Biochemist: The target is an SXP/RAL-2 family protein from Obtectomera, containing an Ani s 5-like cation-binding domain: MDSMDDIFKNLEKQGKTDVENLVQWMKDSKLIDTSKEQESKARKMFRDVQDVQRVELQKFKEIIEKLAAEQKKTVDQLTKQLAAEGPKFVNAAMAGINAFTDALKGK

The starting binder is an antibody Fv: VH: QVQLVQSGAEVKKPGASVKVSCKGSGYTFKRYDMHWVRQAPGQRLEWIGEIYTGSGNARYNQKFKGRVTLTVDISASTAYMELSSLRSEDTAVYYCARSPITRNQLDIWGQGTLVTVSS VL: DVVMTQSPLSLPVTPGEPASISCRSSQSLDDEDDYIELNWYLQKPGQSPQLLIYGVSKRASGVPDRFSGSGSGTDFTLKISRVEAEDVGVYYCMQDSVYSTTFGQGTKVEIK

A model of the two together, with the target as the first chain:
């Protein structure tokens, strides 16, 4: 199983480290629920990011640390949740590209 | 120059719908979310909702009970607010205002669109 | 919803004098990461609102240093150290919690 760091680096290569995509990864990994309130809160945890279109790994780690403290969980628990969902999350981004291509061919 | 330009004033009858547009220019539209705020004559500012321009997801003030729909057209750098089942108390100036996606700082506002609902 | 209550609602001032506007929330606005979503806006006569203060105390770009904000918990204050004629209008506080975004009633500042 790839580490959270490895999955993040993969997303970075895809240009998928924007705040909205990282929040989606947190939602898919169950770090936060899917309510609009929790999404709003999660987006605001990125308020000090220099580029909302390209978040740095260290900044994402800091956000995971804050979330772990709020939930009375360890950073290790949350990073394992992200890592477990990571390959599926990365593949969904790739599958979106492939599905678009397949739809054009099937026409 | 960063600006938000809204569609013109509207006169509507009770029960109708209105759709107000808000075009952003001078900035990267996807880097900011769009809020909608209204002000009835002599009343306070009232938040209607916000739309996340990147995902198209929206968050609404419960007061409007599903009568409001927020949308964006990223390619046109334009946000829309549609309010249905209009009543006379919906008479107000409607503003769009942008904010950074990680904060609620309504830093640039549109000029406002007067919507008048009268029988 | 979090109710924001401003006082006073009307504030006649003499040019050159200080002004102070209070904003009180029905619930604490403190959150776990120590950022408070409390902003102040000015709506000058016939104009759209403009951002003055964000995050309780930070001045928006171009806002003169005679404007300052402070507060925590449920109690917040906007101060104008010396009111000028162009400062007339209605001042609004605004909060954003994860559950709602609400404005105060407004404080109308006028030169007498």
């Amino acid at each position: 199983m790839d580490s959270m760091d490895d999955i993040f680096k993969n997303l970075e290569k895809q240009g998928k480290t924007d705040v909205e995509n990282l929040v989606q990864w947190m939602k898919d990994s169950k770090l936060i629920d899917t309510s609009k309130e929790q999404e709003s809160k999660a987006r605001k945890m990125f308020r000090d990011v220099q580029d909302v279109q390209r978040v740095e790994l260290q900044k994402f780690k800091e956000i995971i640390e804050k979330l772990a403290a709020e939930q009375k969980k360890t950073v290790d628990q949350l990073t394992k949740q992200l890592a477990a969902e990571g390959p599926k999350f990365v593949n969904a981004a790739m599958a979106g590209i492939n599905a678009f291509t397949d739809a054009l061919k099937g026409k | 120059q960063v600006q938000l330009v809204q569609s013109g004033a509207e006169v509507k009858k009770p029960g109708a719908s209105v759709k107000v547009s808000c075009k952003g220019s001078g900035y990267t539209f996807k880097r900011y979310d769009m809020h909608w705020v209204r002000q009835a004559p002599g009343q306070r500012l009232e938040w209607i909702g916000e739309i996340y321009t990147g995902s198209g997801n929206a968050r609404y003030n419960q007061k409007f009970k599903g009568r409001v729909t927020l949308t964006v057209d990223i390619s046109a750098s334009t946000a829309y607010m549609e309010l249905s089942s209009l009543r006379s108390e919906d008479t107000a100036v409607y503003y769009c205002a942008r904010s950074p996606i990680t904060r609620n700082q309504l830093d640039i506002w549109g000029q406002g669109t007067l919507v008048t609902v009268s029988s | 919803d979090v109710v924001m209550t401003q006082s006073p609602l009307s504030l006649p001032v003499t040019p050159g004098e200080p002004a102070s506007i209070s904003c009180r929330s029905s619930q604490s606005l403190d959150d776990e990461d120590d950022y408070i979503e409390l902003n102040w806006y000015l709506q000058k006569p016939g104009q759209s609102p403009q951002l003055l203060i964000y995050g309780v105390s930070k001045r928006a770009s171009g806002v003169p240093d005679r404007f300052s904000g402070s507060g925590s918990g449920t109690d917040f204050t906007l101060k104008i150290s010396r009111v000028e004629a162009e400062d007339v209008g209605v001042y609004y506080c605004m909060q954003d919690s994860v559950y709602s975004t609400t404005f105060g009633q407004g404080t109308k500042v006028e030169i007498k």

Where do they meet?

Structural biologist: On a mostly helical, highly charged surface. The heavy chain covers V19, E20, E39 and R43, the light chain meets E37, K41 and K44, and both reach loop residue R47. Target residues have no prefix, while H: and L: mark the antibody chains, each numbered sequentially. All structures and outcomes here are computed predictions about the interface, not measurements.

Biochemist: What happens with H:D33L, H:G54S and L:D96S?

Structural biologist: H:D33 forms a salt bridge with R43, as L:D96 does with K44, while H:G54 grazes E20. This candidate scores below the start, which remains our template, the best design so far. No reliable binding mode emerges, possibly because those salt bridges are removed.

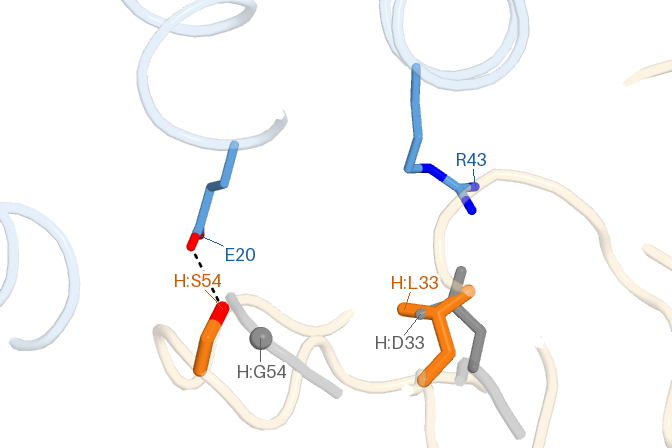
H:G54S and H:D33L near E20 and R43, with old side chains gray, new ones orange and target residues blue. Only one of the repeated predictions is pictured each time, with dashes for its possible hydrogen bonds; a bond that most other predictions lack is treated as absent in the text.

Biochemist: And H:G54D, H:S55Y and L:E32G?

Structural biologist: Both heavy-chain residues skim E20, and L:E32 pairs with K41, close to E70. Predicted affinity falls sharply, and the antibody's placement is uncertain. An added acid near E20 and the lost K41 pairing could both contribute.

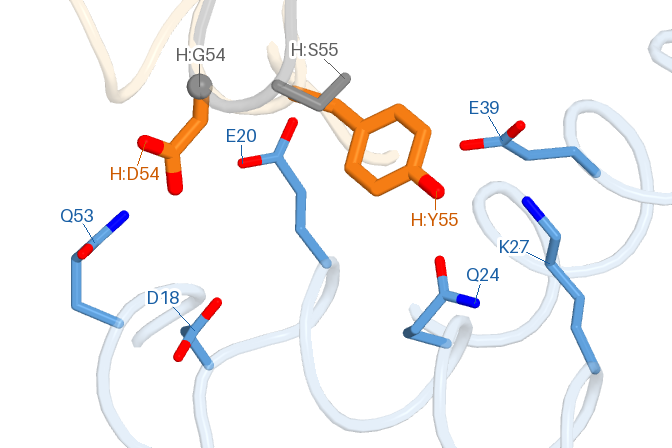
H:S55Y and H:G54D overlaid on the template's pose, near D18, E20 and E39.

Biochemist: What about H:G54R alone?

Structural biologist: That CDR-H2 glycine hardly reaches E20. With arginine, predicted affinity rises, and this becomes the template. H:R54 forms salt bridges with D18 and E20, and H:I101 now also rests against E20. A long, positive side chain appears to suit this acidic patch.

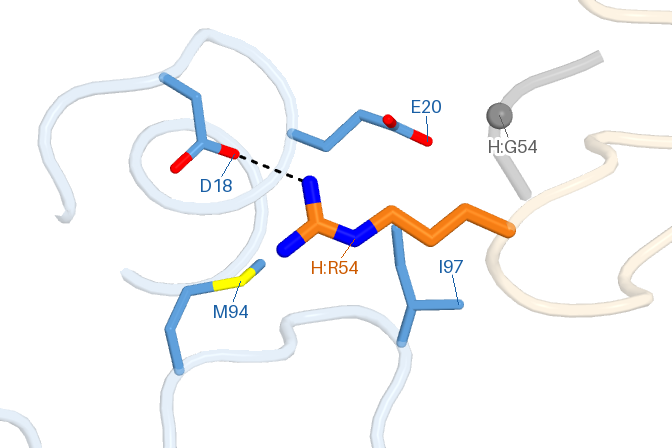
H:G54R with target residues D18 and E20.

Biochemist: How do H:S55N, L:I36F and L:E37W fare?

Structural biologist: H:S55 and L:I36 have no consistent partner, while L:E37 now forms a salt bridge with K44. The candidate scores above the template, and all three replacements carry forward. H:N55 and nearby H:N57 hydrogen-bond to E39. In CDR-L1, L:F36 makes a backbone hydrogen bond to R47, and L:W37 lies against K44 and R47. Any of these might account for the gain.

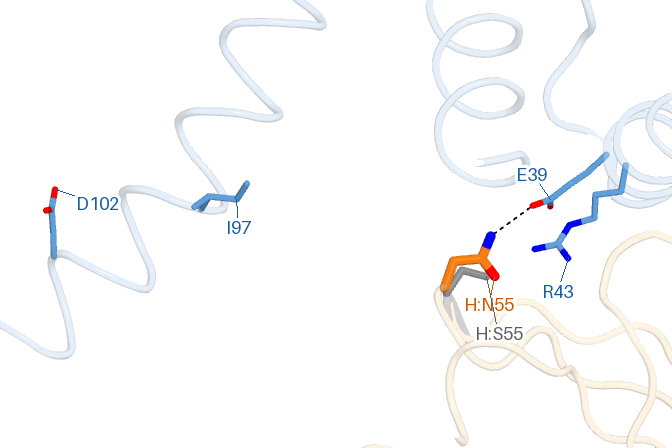
H:S55N with target residues E39 and R43.

Biochemist: What does H:I101F do?

Structural biologist: This CDR-H3 isoleucine sits against V19 and E20. Predicted affinity falls steeply. Phenylalanine keeps E20 but loses V19, although H:R103 gains a hydrogen bond to the V49 backbone. A branched aliphatic chain probably fits beside V19 better than a flat ring.

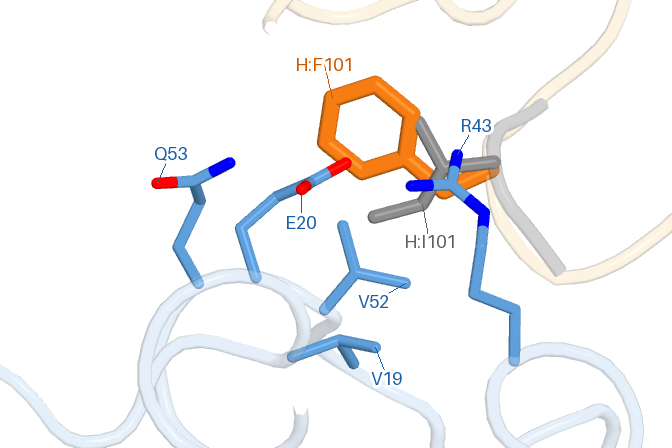
H:I101F with V19, E20 and V52.

Biochemist: And H:I101W with H:R103Y and L:F36Q?

Structural biologist: H:I101 touches V19 and E20, H:R103 leans on R47, and L:F36 bonds to R47 through its backbone. The candidate scores far below the template. Its contacts cannot be assigned reliably, but another bulky ring at H:101 is a plausible cause.

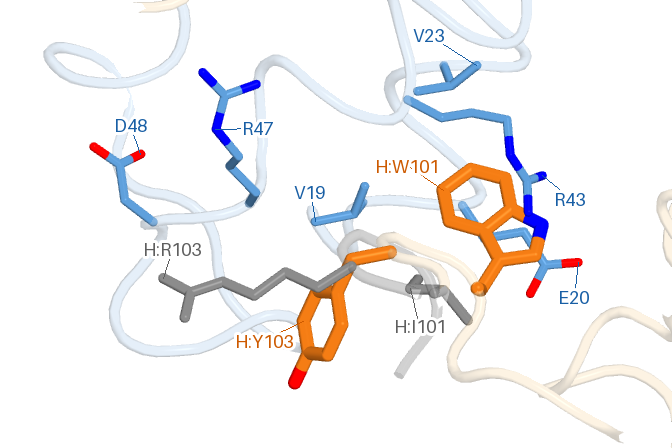
H:I101W and H:R103Y with V19, E20, R47 and D48.

Biochemist: What about H:T102I?

Structural biologist: The threonine, also in CDR-H3, nestles against V19, R43 and F46. Predicted affinity falls a long way. Isoleucine keeps V19 and F46 and reaches R47 and V52, but leaves R43. The spot may need threonine's smaller size or its hydroxyl, since extra hydrophobic surface does not compensate.

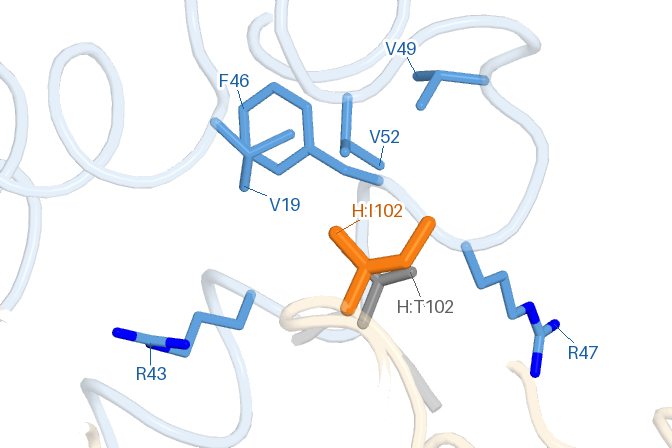
H:T102I among V19, R43, F46, R47 and V52.

Biochemist: Suppose we combine H:R31A, H:N55L and H:R103H?

Structural biologist: H:R31 in CDR-H1 touches Q53, H:N55 hydrogen-bonds to E39, and H:R103 lies against R47. This scores far below the template, with no dependable docked arrangement. Leucine cannot supply asparagine's side-chain hydrogen bond, though losing either arginine could matter too.

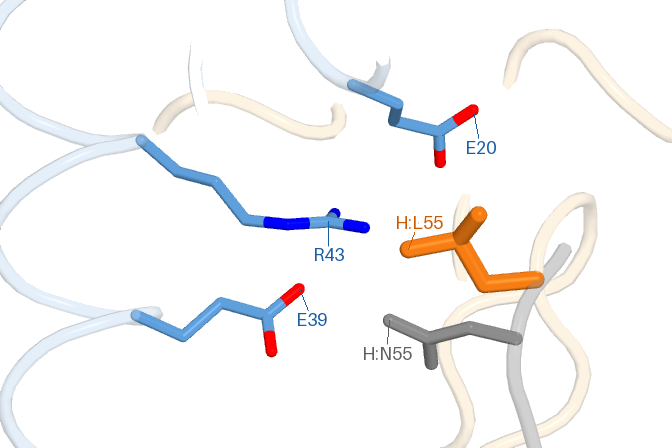
H:N55L with E20, E39 and R43.

Biochemist: How about H:Y52F, L:Y35T and L:F36D?

Structural biologist: H:Y52 in CDR-H2 rests on E39 and R43, L:Y35 covers K44 and M45, and L:F36 has its backbone bond to R47. Predicted affinity is essentially unchanged, so the template stays. H:F52 keeps the tyrosine's partners and adds S40, suggesting the hydroxyl is dispensable. L:T35 only brushes R47, and L:D36 has no stable contact. The contacts don't explain why those losses are tolerated.

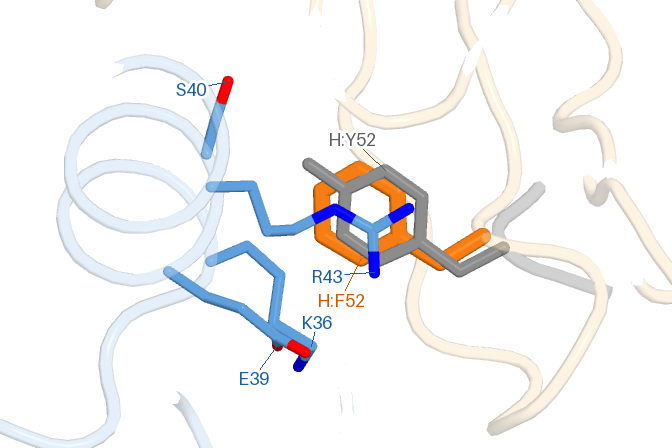
H:Y52F with E39, S40 and R43.

Biochemist: And H:Y52H, H:N104D and L:D33T?

Structural biologist: H:Y52 meets E39 and R43, while H:N104 grazes K44 and L:D33 grazes R47. The candidate scores below the template. Yet H:H52 adds a hydrogen bond to S40, H:D104 pairs with K44, L:T33 makes a backbone bond to K41, and L:Y35 bonds to E70. Meanwhile H:R59 comes away from K36 and S40. Perhaps that lost packing outweighs the new polar contacts, which must pay for displacing water.

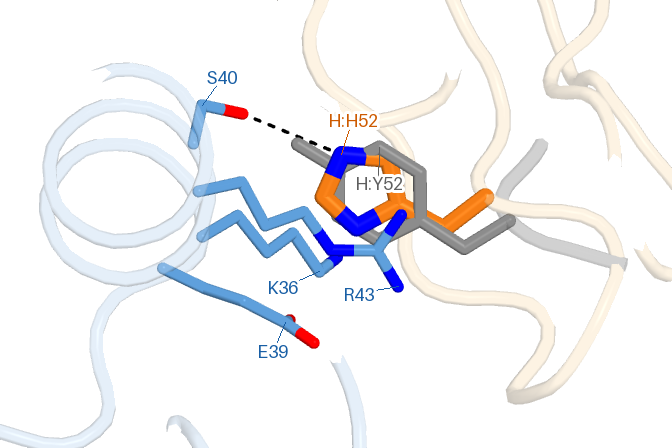
H:Y52H with K36, E39, S40 and R43.

Biochemist: What comes of H:I101Q, L:Y35Q and L:Y99I?

Structural biologist: H:I101 contacts V19 and E20, L:Y35 contacts K44 and M45, and L:Y99 in CDR-L3 lies on E37. Predicted affinity falls heavily, and no convincing complex emerges. A polar glutamine beside V19 may be unfavorable, but its effect cannot be separated from removing the tyrosines.

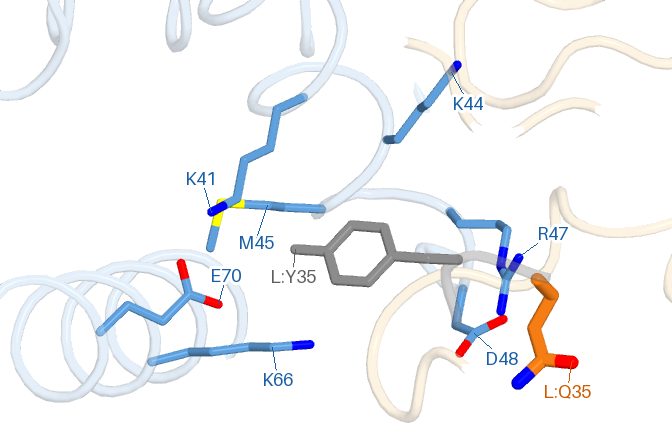
L:Y35Q overlaid on the template's pose, near K41, K44, M45 and R47.

Biochemist: What about H:R103D with L:D34A?

Structural biologist: H:R103 lies against R47, and L:D34 has no lasting target contact. Predicted affinity rises, making this the template. H:D103 still packs against R47 and now forms a salt bridge with it, while L:A34 remains unengaged. L:V98 also reaches K44, and H:R59 no longer sits near that like charge. Complementing R47 is the likely benefit, although neither replacement appears alone.

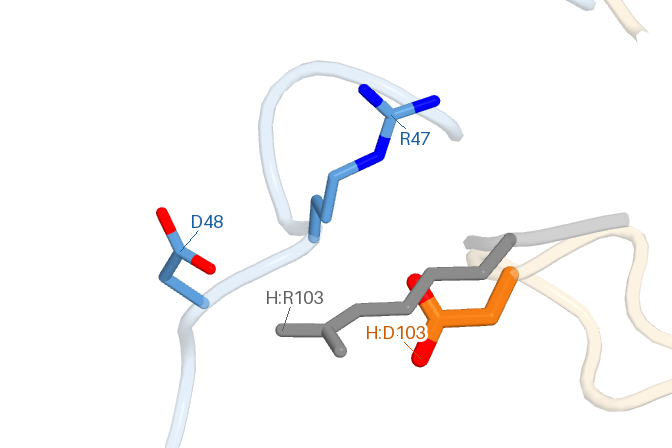
H:R103D with R47 and D48.

Biochemist: And H:T102E?

Structural biologist: In this template the threonine sits against R43 and F46. The candidate scores far below it and cannot be placed with confidence. As with isoleucine, the larger side chain may not fit, and burying a charge beside F46 could add to the cost.

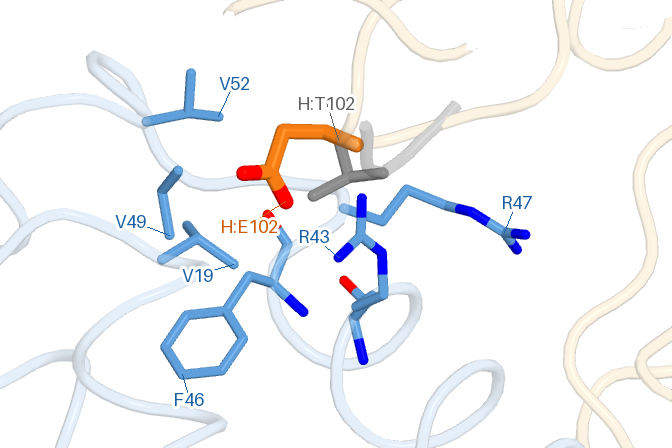
H:T102E overlaid on the template's pose, among V19, R43, F46 and R47.

Biochemist: How do H:Y52Q and L:S97D fare?

Structural biologist: The tyrosine spans E39 and R43, while L:S97 skims S40 and K44. Predicted affinity falls sharply. H:Q52 hydrogen-bonds to R43 but loses E39, and L:D97 finds no steady partner. H:R59 leaves K36 and S40, and H:I101 loses a backbone bond to R43. The ring at H:52 may help seat its neighbors, though the added acid could share the blame.

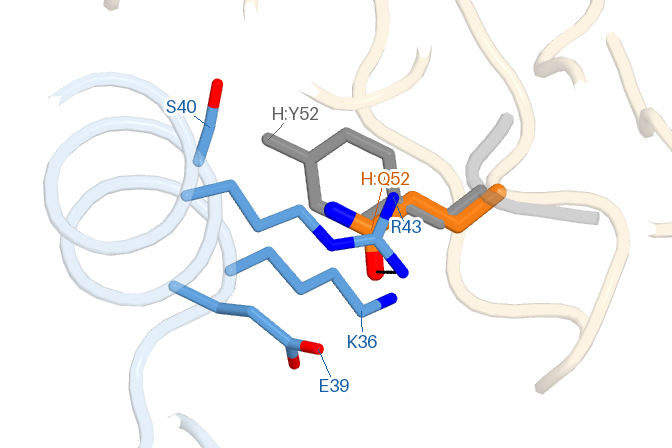
H:Y52Q with K36, E39, S40 and R43.

Biochemist: What happens with H:R54F, H:D103R and L:W37E?

Structural biologist: H:R54 pairs with D18 and rests on E20, H:D103 pairs with R47, and L:W37 lies against R47. The candidate scores about level with the template, which is retained. H:F54 packs against E20 and N21, H:R103 bridges to D48 despite nearing positive R47, and L:E37 scarcely reaches R47. H:I101 loses its backbone bond to R43. The new contacts may offset the losses, so the template's charges at H:54 and H:103 are not the only workable choices.

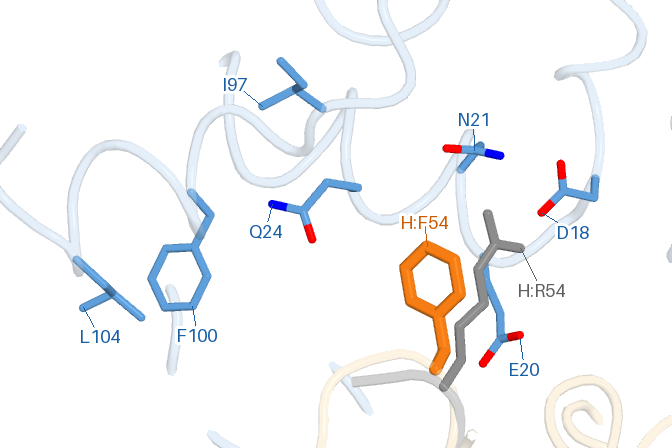
H:R54F with D18, E20 and N21.

Biochemist: Which design is best overall?

Structural biologist: The one carrying H:G54R, H:S55N, H:R103D, L:D34A, L:I36F and L:E37W. It scores far above the start, with a confidently predicted interface: VH: QVQLVQSGAEVKKPGASVKVSCKGSGYTFKRYDMHWVRQAPGQRLEWIGEIYTRNGNARYNQKFKGRVTLTVDISASTAYMELSSLRSEDTAVYYCARSPITDNQLDIWGQGTLVTVSS VL: DVVMTQSPLSLPVTPGEPASISCRSSQSLDDEDAYFWLNWYLQKPGQSPQLLIYGVSKRASGVPDRFSGSGSGTDFTLKISRVEAEDVGVYYCMQDSVYSTTFGQGTKVEIK

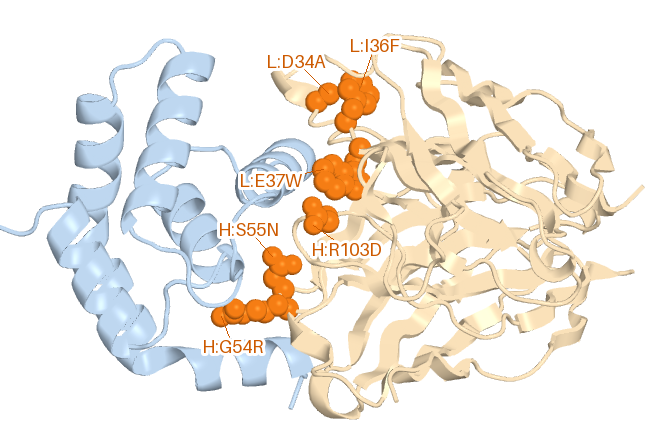
The final complex, with the target pale blue, the binder pale orange and side chains that differ from the start as orange spheres.

Biochemist: So what does this target want from a binder?

Structural biologist: Most clearly, the predictions favor a close CDR-H3 fit around V19, R43 and F46, with branched, aliphatic isoleucine at H:101 and small threonine at H:102. In CDR-H2, arginine is preferred to glycine at H:54, facing D18 and E20.

Combined replacements give less direct support to tyrosine or phenylalanine at H:52, a hydrogen-bond donor for E39 at H:55, and aspartate facing R47 at H:103. The best design also keeps the salt bridges from H:D33 to R43 and from L:D96 to K44. Its CDR-L1 aromatics gather around R47 but seem more negotiable.

The predictions argue against rings at H:101 and larger side chains at H:102. More tentatively, they discourage glutamine at H:101, histidine or glutamine at H:52, an acid at H:54, and removing the acids that meet R43 and K44.